Target, a translation elongation factor-like protein from a Chloroflexota bacterium: MEEELQYVGVVTRFFTRISVAVVMLEDELYLDDWVLIYGPQTNVEQQVTSIQVNHQAIDKGEPGEEIAIKVDELVREGDEVYLILAEA

Starting nanobody: DVQLQASGGGSVQAGGSLRLSCVASQNISSFPLLGWYRQVPGSQRERVALIIRSRIFYAGSVEGRFTISRDNAKNSIYLQMNNLKPEDSAVYYCRAEQSPDYWGQGTQVTVSS

Predicted structure:
């Protein structure tokens, strides 16, 4: 009984001072989704509590958009972002 | 230093099945990422099926048709590929990652219509 992952994008930039990651999306991401941010030095599991585009809070990121999300821990450019899907 | 040996590729008709195997020269059961990628000439390697810690990723194009598994006693990772389509044709590479990455040499899968 393993949870499934869906690839949604890649971290393109991290702003340390405000703990914000910019993610280039290849698939949809919604507020309150759970994500795994994974890379060679990164293993962060968190709920998406903030999504911004152009300094405006939004509920959903779309494929092809660069979005800003608040992250709980340090992430790095090139880290992959996966949606954690609950098994029904 | 880990050596990965991929096998099980071949030619099949559309709708057929193949099972890929990847045997490691040492224990890889604790590695954070194990799985399969594929590549067609001229394209980047793409994710097919991955085990990342305790979670499984499948590419949308293979979900429901492919199953990743492993046998820790044999230091092996498998990819069962069912209902194969011509667009699944590629060289399939296994990966085991624990900094550094280890990659198999690849095994060719060719699906004819």
């Amino acid at each position: 009984m393993e949870e499934e992952l869906q690839y949604v994008g890649v971290v393109t930039r991290f702003f340390t001072r405000i703990s914000v990651a910019v993610v280039m999306l290849e698939d949809e991401l919604y507020l309150d989704d759970w994500v795994l941010i994974y890379g060679p030095q990164t293993n962060v599991e968190q709920q998406v509590t903030s999504i911004q585009v152009n300094h405006q809070a939004i509920d959903k990121g779309e494929p092809g958009e660069e979005i800003a999300i608040k992250v709980d821990e340090l992430v790095r450019e090139g880290d992959e972002v996966y949606l954690i899907l609950a098994e029904a | 230093d880990v050596q990965l040996q991929a096998s099980g590729g071949g030619s099949v008709q559309a709708g057929g099945s193949l099972r890929l195997s990847c045997v490691a020269s040492q224990n890889i059961s604790s590695f954070p990422l194990l799985g399969w990628y594929r590549q067609v000439p001229g394209s980047q390697r793409e994710r097919v099926a991955l085990i990342i810690r305790s979670r499984i990723f499948y590419a949308g194009s293979v979900e429901g048709r492919f199953t990743i598994s492993r046998d820790n006693a044999k230091n092996s990772i498998y990819l069962q590929m069912n209902n194969l389509k011509p667009e699944d044709s590629a060289v399939y590479y296994c990966r085991a990652e624990q900094s550094p990455d280890y990659w198999g040499q690849g095994t060719q899968v060719t699906v004819s219509s």

The site is a set of target strands carrying hydrophobic and aromatic side chains (L5, Y7, L36, Y38, Y82, I84), with acidic E3, E45 and E80 nearby. The nanobody's CDR2 covers much of it, while CDR1 and CDR3 meet target Y38.

Numbering is sequential along each chain, not by an antibody scheme. Below, mutated residues belong to the binder and their contact partners to the target. Each round mutates the incumbent, the best design so far. All structures and binding effects are model predictions, so experiments might show otherwise.

## Round 1

Q: F57 lies against L5, Q6, Y7 and Y82; S99 grazes P40. Does F57Y/S99G loosen the binder's hold?

A: No, the predicted hold is firmer, and this becomes the incumbent. Y57 keeps all but Q6, and G99 still grazes P40. These contacts do not explain the gain.

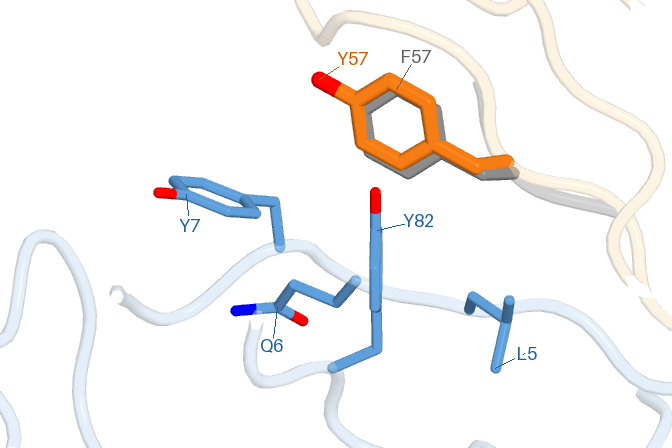
F57Y, old side chain gray and new orange, with target L5, Q6, Y7 and Y82 in blue. Only one of the repeated predictions is pictured each time, with dashes for its possible hydrogen bonds; some don't hold up in repeat predictions, and the text doesn't count them.

## Round 2

Q: I52 nestles among L5, L36, Y38 and Y82; Y57 touches L5, Y7 and Y82. In which direction does I52E/Y57W push binding?

A: Sharply downward, by prediction. No reliable pose emerges. Burying a carboxylate among hydrophobic groups is probably costly, though the larger tryptophan may contribute.

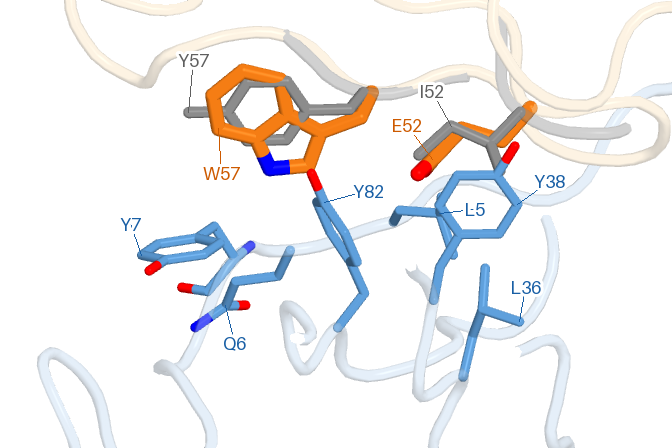
I52E/Y57W laid onto the earlier pose, with target L5, Y7, L36, Y38 and Y82.

## Round 3

Q: R53 rests on N43. R55 touches E3, L5 and I84 and forms salt bridges with E3 and E45. Is R53N/R55F worth pursuing?

A: Yes, it is predicted to bind far better and becomes the incumbent. N53 hydrogen-bonds to N43, and F55 lies against E3, L5, E45 and I84. A ring may suit L5 and I84 enough to outweigh the lost salt bridges, but either mutation could drive the gain.

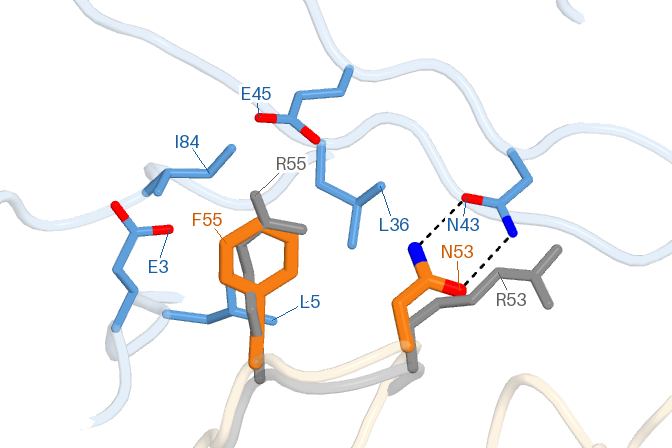
R53N/R55F with target E3, L5, N43, E45 and I84.

## Round 4

Q: S54 skims E3; F55 contacts E3, L5, E45 and I84. Does S54L/F55S make a better binder?

A: No, a worse one in the model. L54 only brushes E2. S55 hydrogen-bonds to E3 and keeps L5 but misses E45 and I84, suggesting that serine is too small.

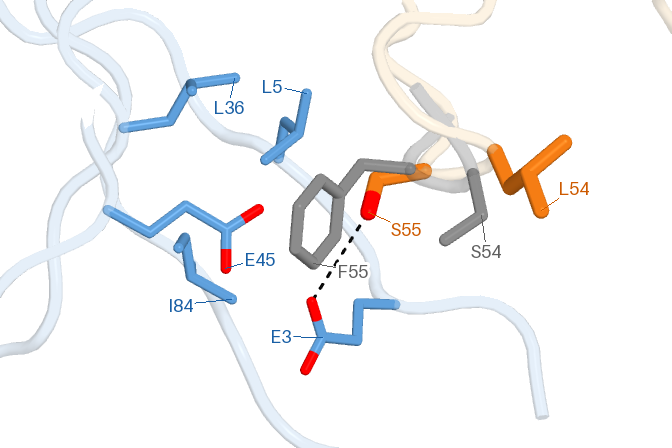
S54L/F55S with target E3, L5, E45 and I84.

## Round 5

Q: I52 occupies the hydrophobic patch around L36, and F55 covers L5 and I84. What is the binding outcome of I52Y/F55L?

A: A large predicted reduction, with no dependable pose. Tyrosine may crowd the space at 52, and leucine lacks the ring's broad face at 55.

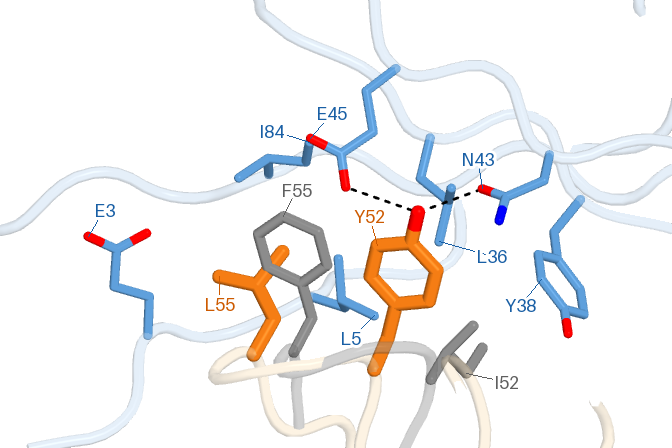
I52Y/F55L with target L5, L36, Y38 and I84.

## Round 6

Q: F55 spans E3, L5, E45 and I84; E97 leans on Y38 and hydrogen-bonds to it. Does F55H/E97L disrupt association?

A: Yes, predicted association suffers badly. H55 hydrogen-bonds to E3 and E45 but loses I84, while L97 touches Y38 without a hydrogen bond. Either loss could outweigh the new polar contacts.

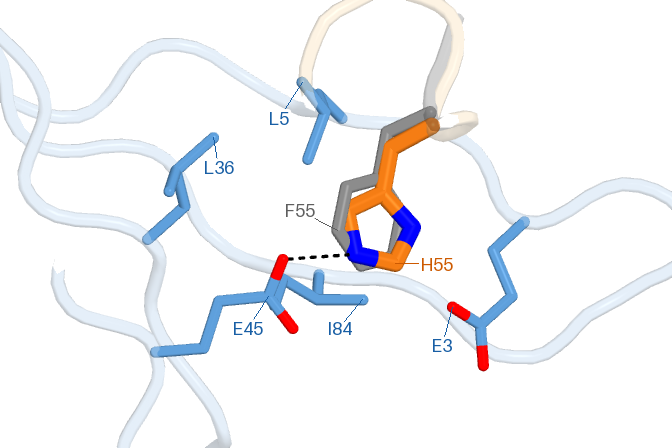
F55H with target E3, L5, E45 and I84.

## Round 7

Q: I52 contacts L5, L36, Y38 and Y82; E97 hydrogen-bonds to Y38. Does I52F/E97W weaken the hold?

A: Yes, the computed hold is greatly reduced, and the binder's placement is uncertain. Bulky rings at both positions may overcrowd Y38.

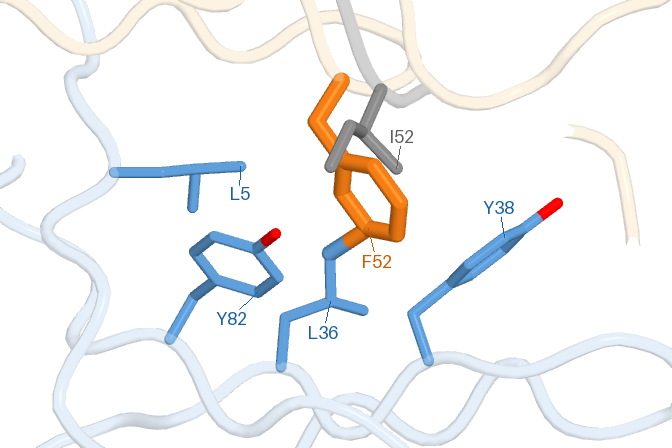
I52F with target L5, L36, Y38 and Y82.

## Round 8

Q: F55 and Y57 share L5, with F55 reaching I84 and Y57 reaching Y7 and Y82. Which way does F55R/Y57F push binding?

A: Steeply downward in the prediction, leaving no trustworthy pose. Both are reversions to starting residues, which suggests that R53N and S99G alone cannot sustain the earlier gains.

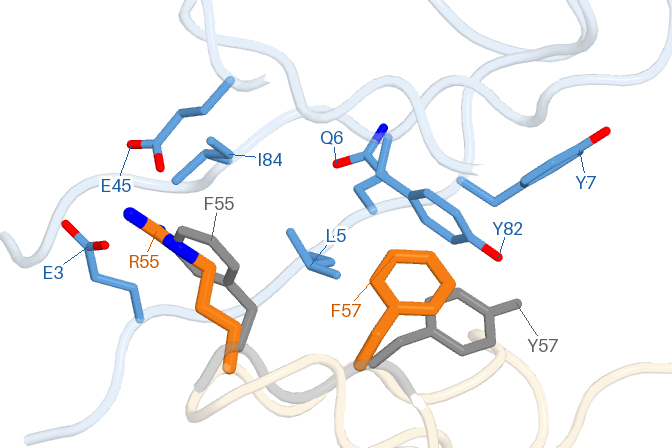
F55R/Y57F laid onto the earlier pose, with target E3, L5, Y7, E45, Y82 and I84.

## Round 9

Q: L33, in CDR1, rests against Y38; S54 hardly reaches E3. Is L33Y/S54Y worth pursuing?

A: No, it is expected to bind far worse. Added bulk may be responsible, but without a credible pose the cause stays open.

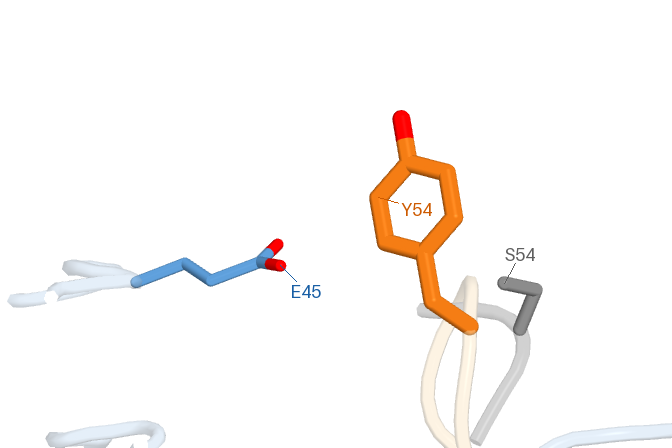
S54Y laid onto the earlier pose, with target E45.

## Round 10

Q: S54 skims E3, while E97 presses on Y38 and hydrogen-bonds to it. Does S54R/E97D make a better binder?

A: Yes, by prediction, and it becomes the incumbent. R54 forms salt bridges with E3 and E45, and the shorter D97 keeps the Y38 hydrogen bond. Regaining the charge pairing once supplied by binder R55 plausibly helps, although neither mutation is tested alone.

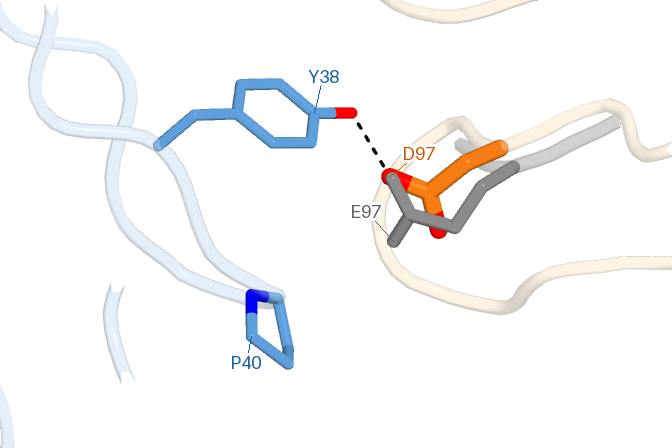
E97D with target Y38 and P40.

## Round 11

Q: F55 meets E3, L5, E45 and I84; Y57 meets L5, Y7 and Y82. What does F55N/Y57M do to binding?

A: Modelled binding falls steeply. N55 hydrogen-bonds to the E3 backbone but loses E45 and I84, and M57 loses Y7. Binder L50 gains contact with Y82, while binder R54 loses its E3 salt bridge. Removing both rings probably loosens CDR2's fit.

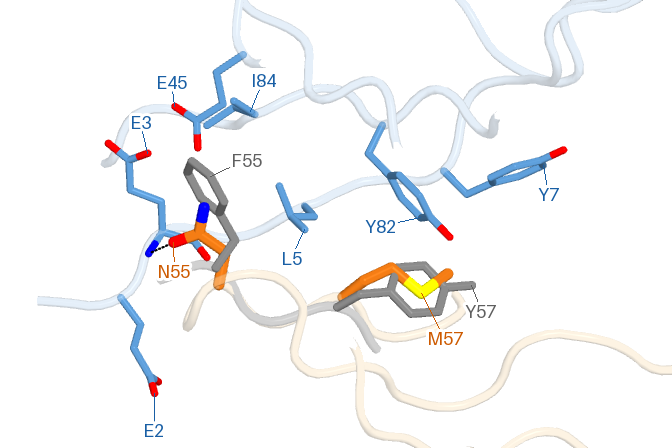
F55N/Y57M with target E3, L5, Y7, E45, Y82 and I84.

## Round 12

Q: L33 touches Y38; I52 touches L5, L36, Y38 and Y82. Does L33N/I52L disrupt association?

A: Yes, severely in the model. L52 keeps the same partners and N33 adds a hydrogen bond to Y38, but binder P32 loses that tyrosine. The contacts hardly explain so large a drop; altered branching at 52 or polarity at 33 may matter.

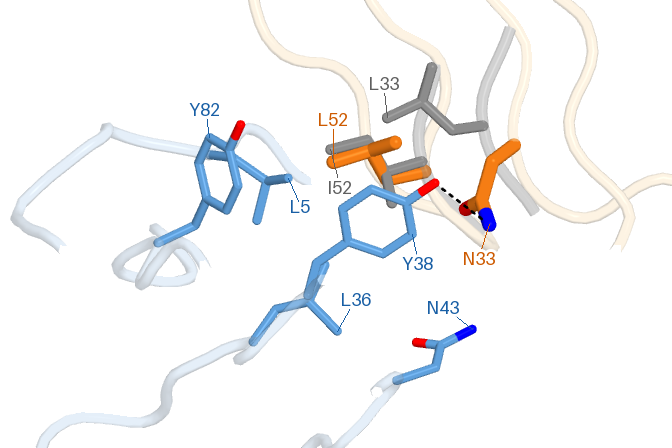
L33N/I52L with target L5, L36, Y38 and Y82.

## Round 13

Q: P32 and L33 both lie against Y38. Does P32R/L33S reduce the hold?

A: Yes, the predicted hold weakens. Both still touch Y38, and R32 hydrogen-bonds to it and to the G39 backbone. Those bonds may not repay the loss of proline's rigidity and leucine's nonpolar surface.

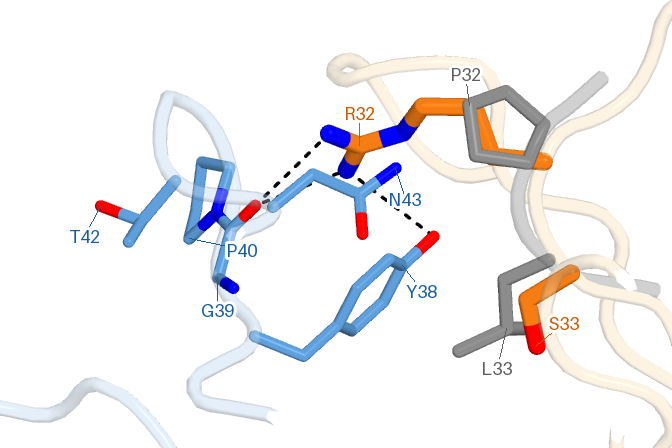
P32R/L33S with target Y38, G39 and P40.

## Round 14

Q: Y57 covers L5, Y7 and Y82; D97 hydrogen-bonds to Y38. In which direction does Y57F/D97W move binding?

A: Far downward, as computed. F57 loses Y7, W97 lies against Y38 and P40 without the hydrogen bond, and binder P32 loses Y38. Disturbance around Y38 is a plausible cause, though the missing hydroxyl at 57 may also count.

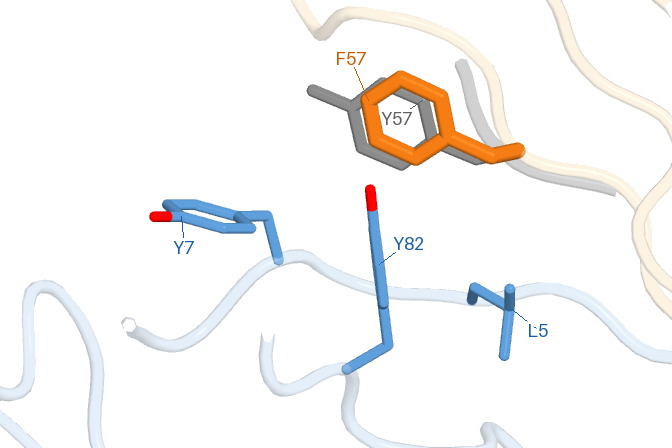
Y57F with target L5, Y7 and Y82.

## Round 15

Q: N53 hydrogen-bonds to N43; F55 sits against E3, L5, E45 and I84. Is N53E/F55D worth pursuing?

A: No, predicted binding is far worse, and the pose is unresolved. The new carboxylates probably repel target E3 and E45, compounding the loss of the ring.

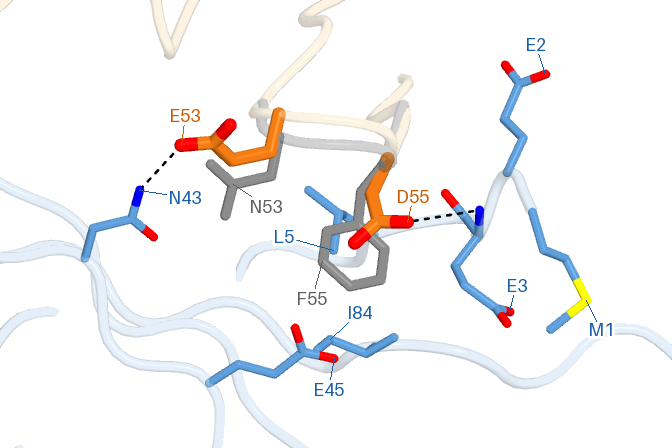
N53E/F55D with target E3, L5, N43, E45 and I84.

## Round 16

Q: L50 just brushes Y82; R54 pairs with E3 and E45. Does L50I/R54G improve the binder?

A: No, it is predicted to be much worse. I50 settles against Y82 and binder N53 gains a hydrogen bond to E45, but G54 merely grazes E3. The lost salt bridges are a likely cause, perhaps alongside glycine's flexibility.

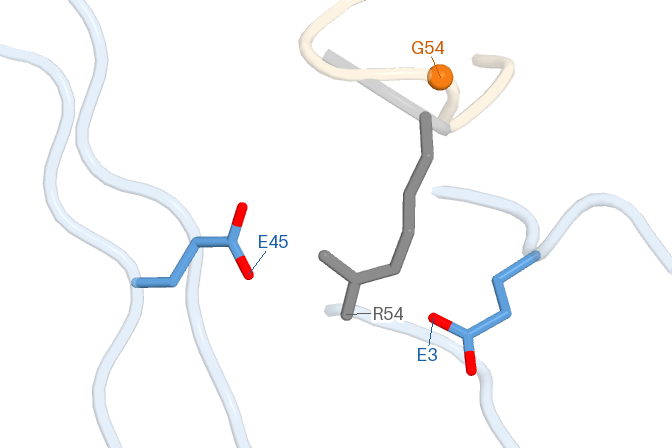
R54G with target E3 and E45.

## Round 17

Q: Y57 rests on L5, Y7 and Y82; D97 hydrogen-bonds to Y38. What is the binding outcome of Y57D/D97V?

A: A large computed reduction. D57 loses Y7, and V97 scarcely reaches Y38. Binder P32 loses Y38, and binder R47 loses Y7 and its E80 salt bridge. Both the charge on a nonpolar surface and the missing hydrogen bond could be responsible.

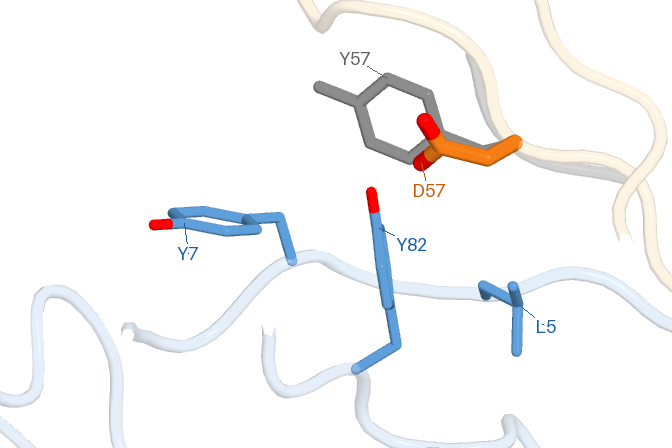
Y57D with target L5, Y7 and Y82.

## What this target wants

The best design comes from round 10, carries R53N/S54R/R55F/F57Y/E97D/S99G, and is predicted to bind far better than the start: DVQLQASGGGSVQAGGSLRLSCVASQNISSFPLLGWYRQVPGSQRERVALIINRFIYYAGSVEGRFTISRDNAKNSIYLQMNNLKPEDSAVYYCRADQGPDYWGQGTQVTVSS

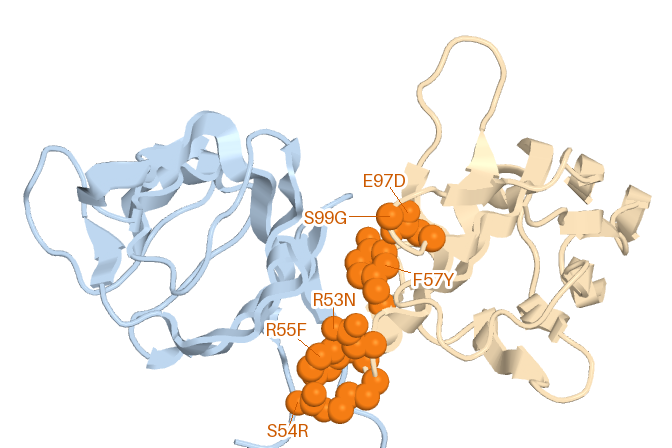
The final complex, target pale blue and binder pale orange, with side chains that differ from the start as orange spheres.

CDR2 carries most of this confidently modelled interface. Because mutations come in pairs, preferences at single positions are inferences. The predictions favor isoleucine at 52 against target L5, L36, Y38 and Y82, phenylalanine at 55 over L5 and I84, and tyrosine at 57 over L5, Y7 and Y82.

Around that core, they favor a neutral hydrogen-bonding residue at 53 for target N43, arginine at 54 for E3 and E45, and nonpolar residues at 32 and 33 plus a carboxylate at 97 for Y38. Binder I56 pairs its backbone with target E3 and L5, and framework R47 forms a salt bridge with E80, though neither is tested by mutation.

The predictions disfavor charge or rings at 52, where even leucine is doubtful, small or polar replacements at 55 and 57, added acids in CDR2, and hydrophobic residues at 97.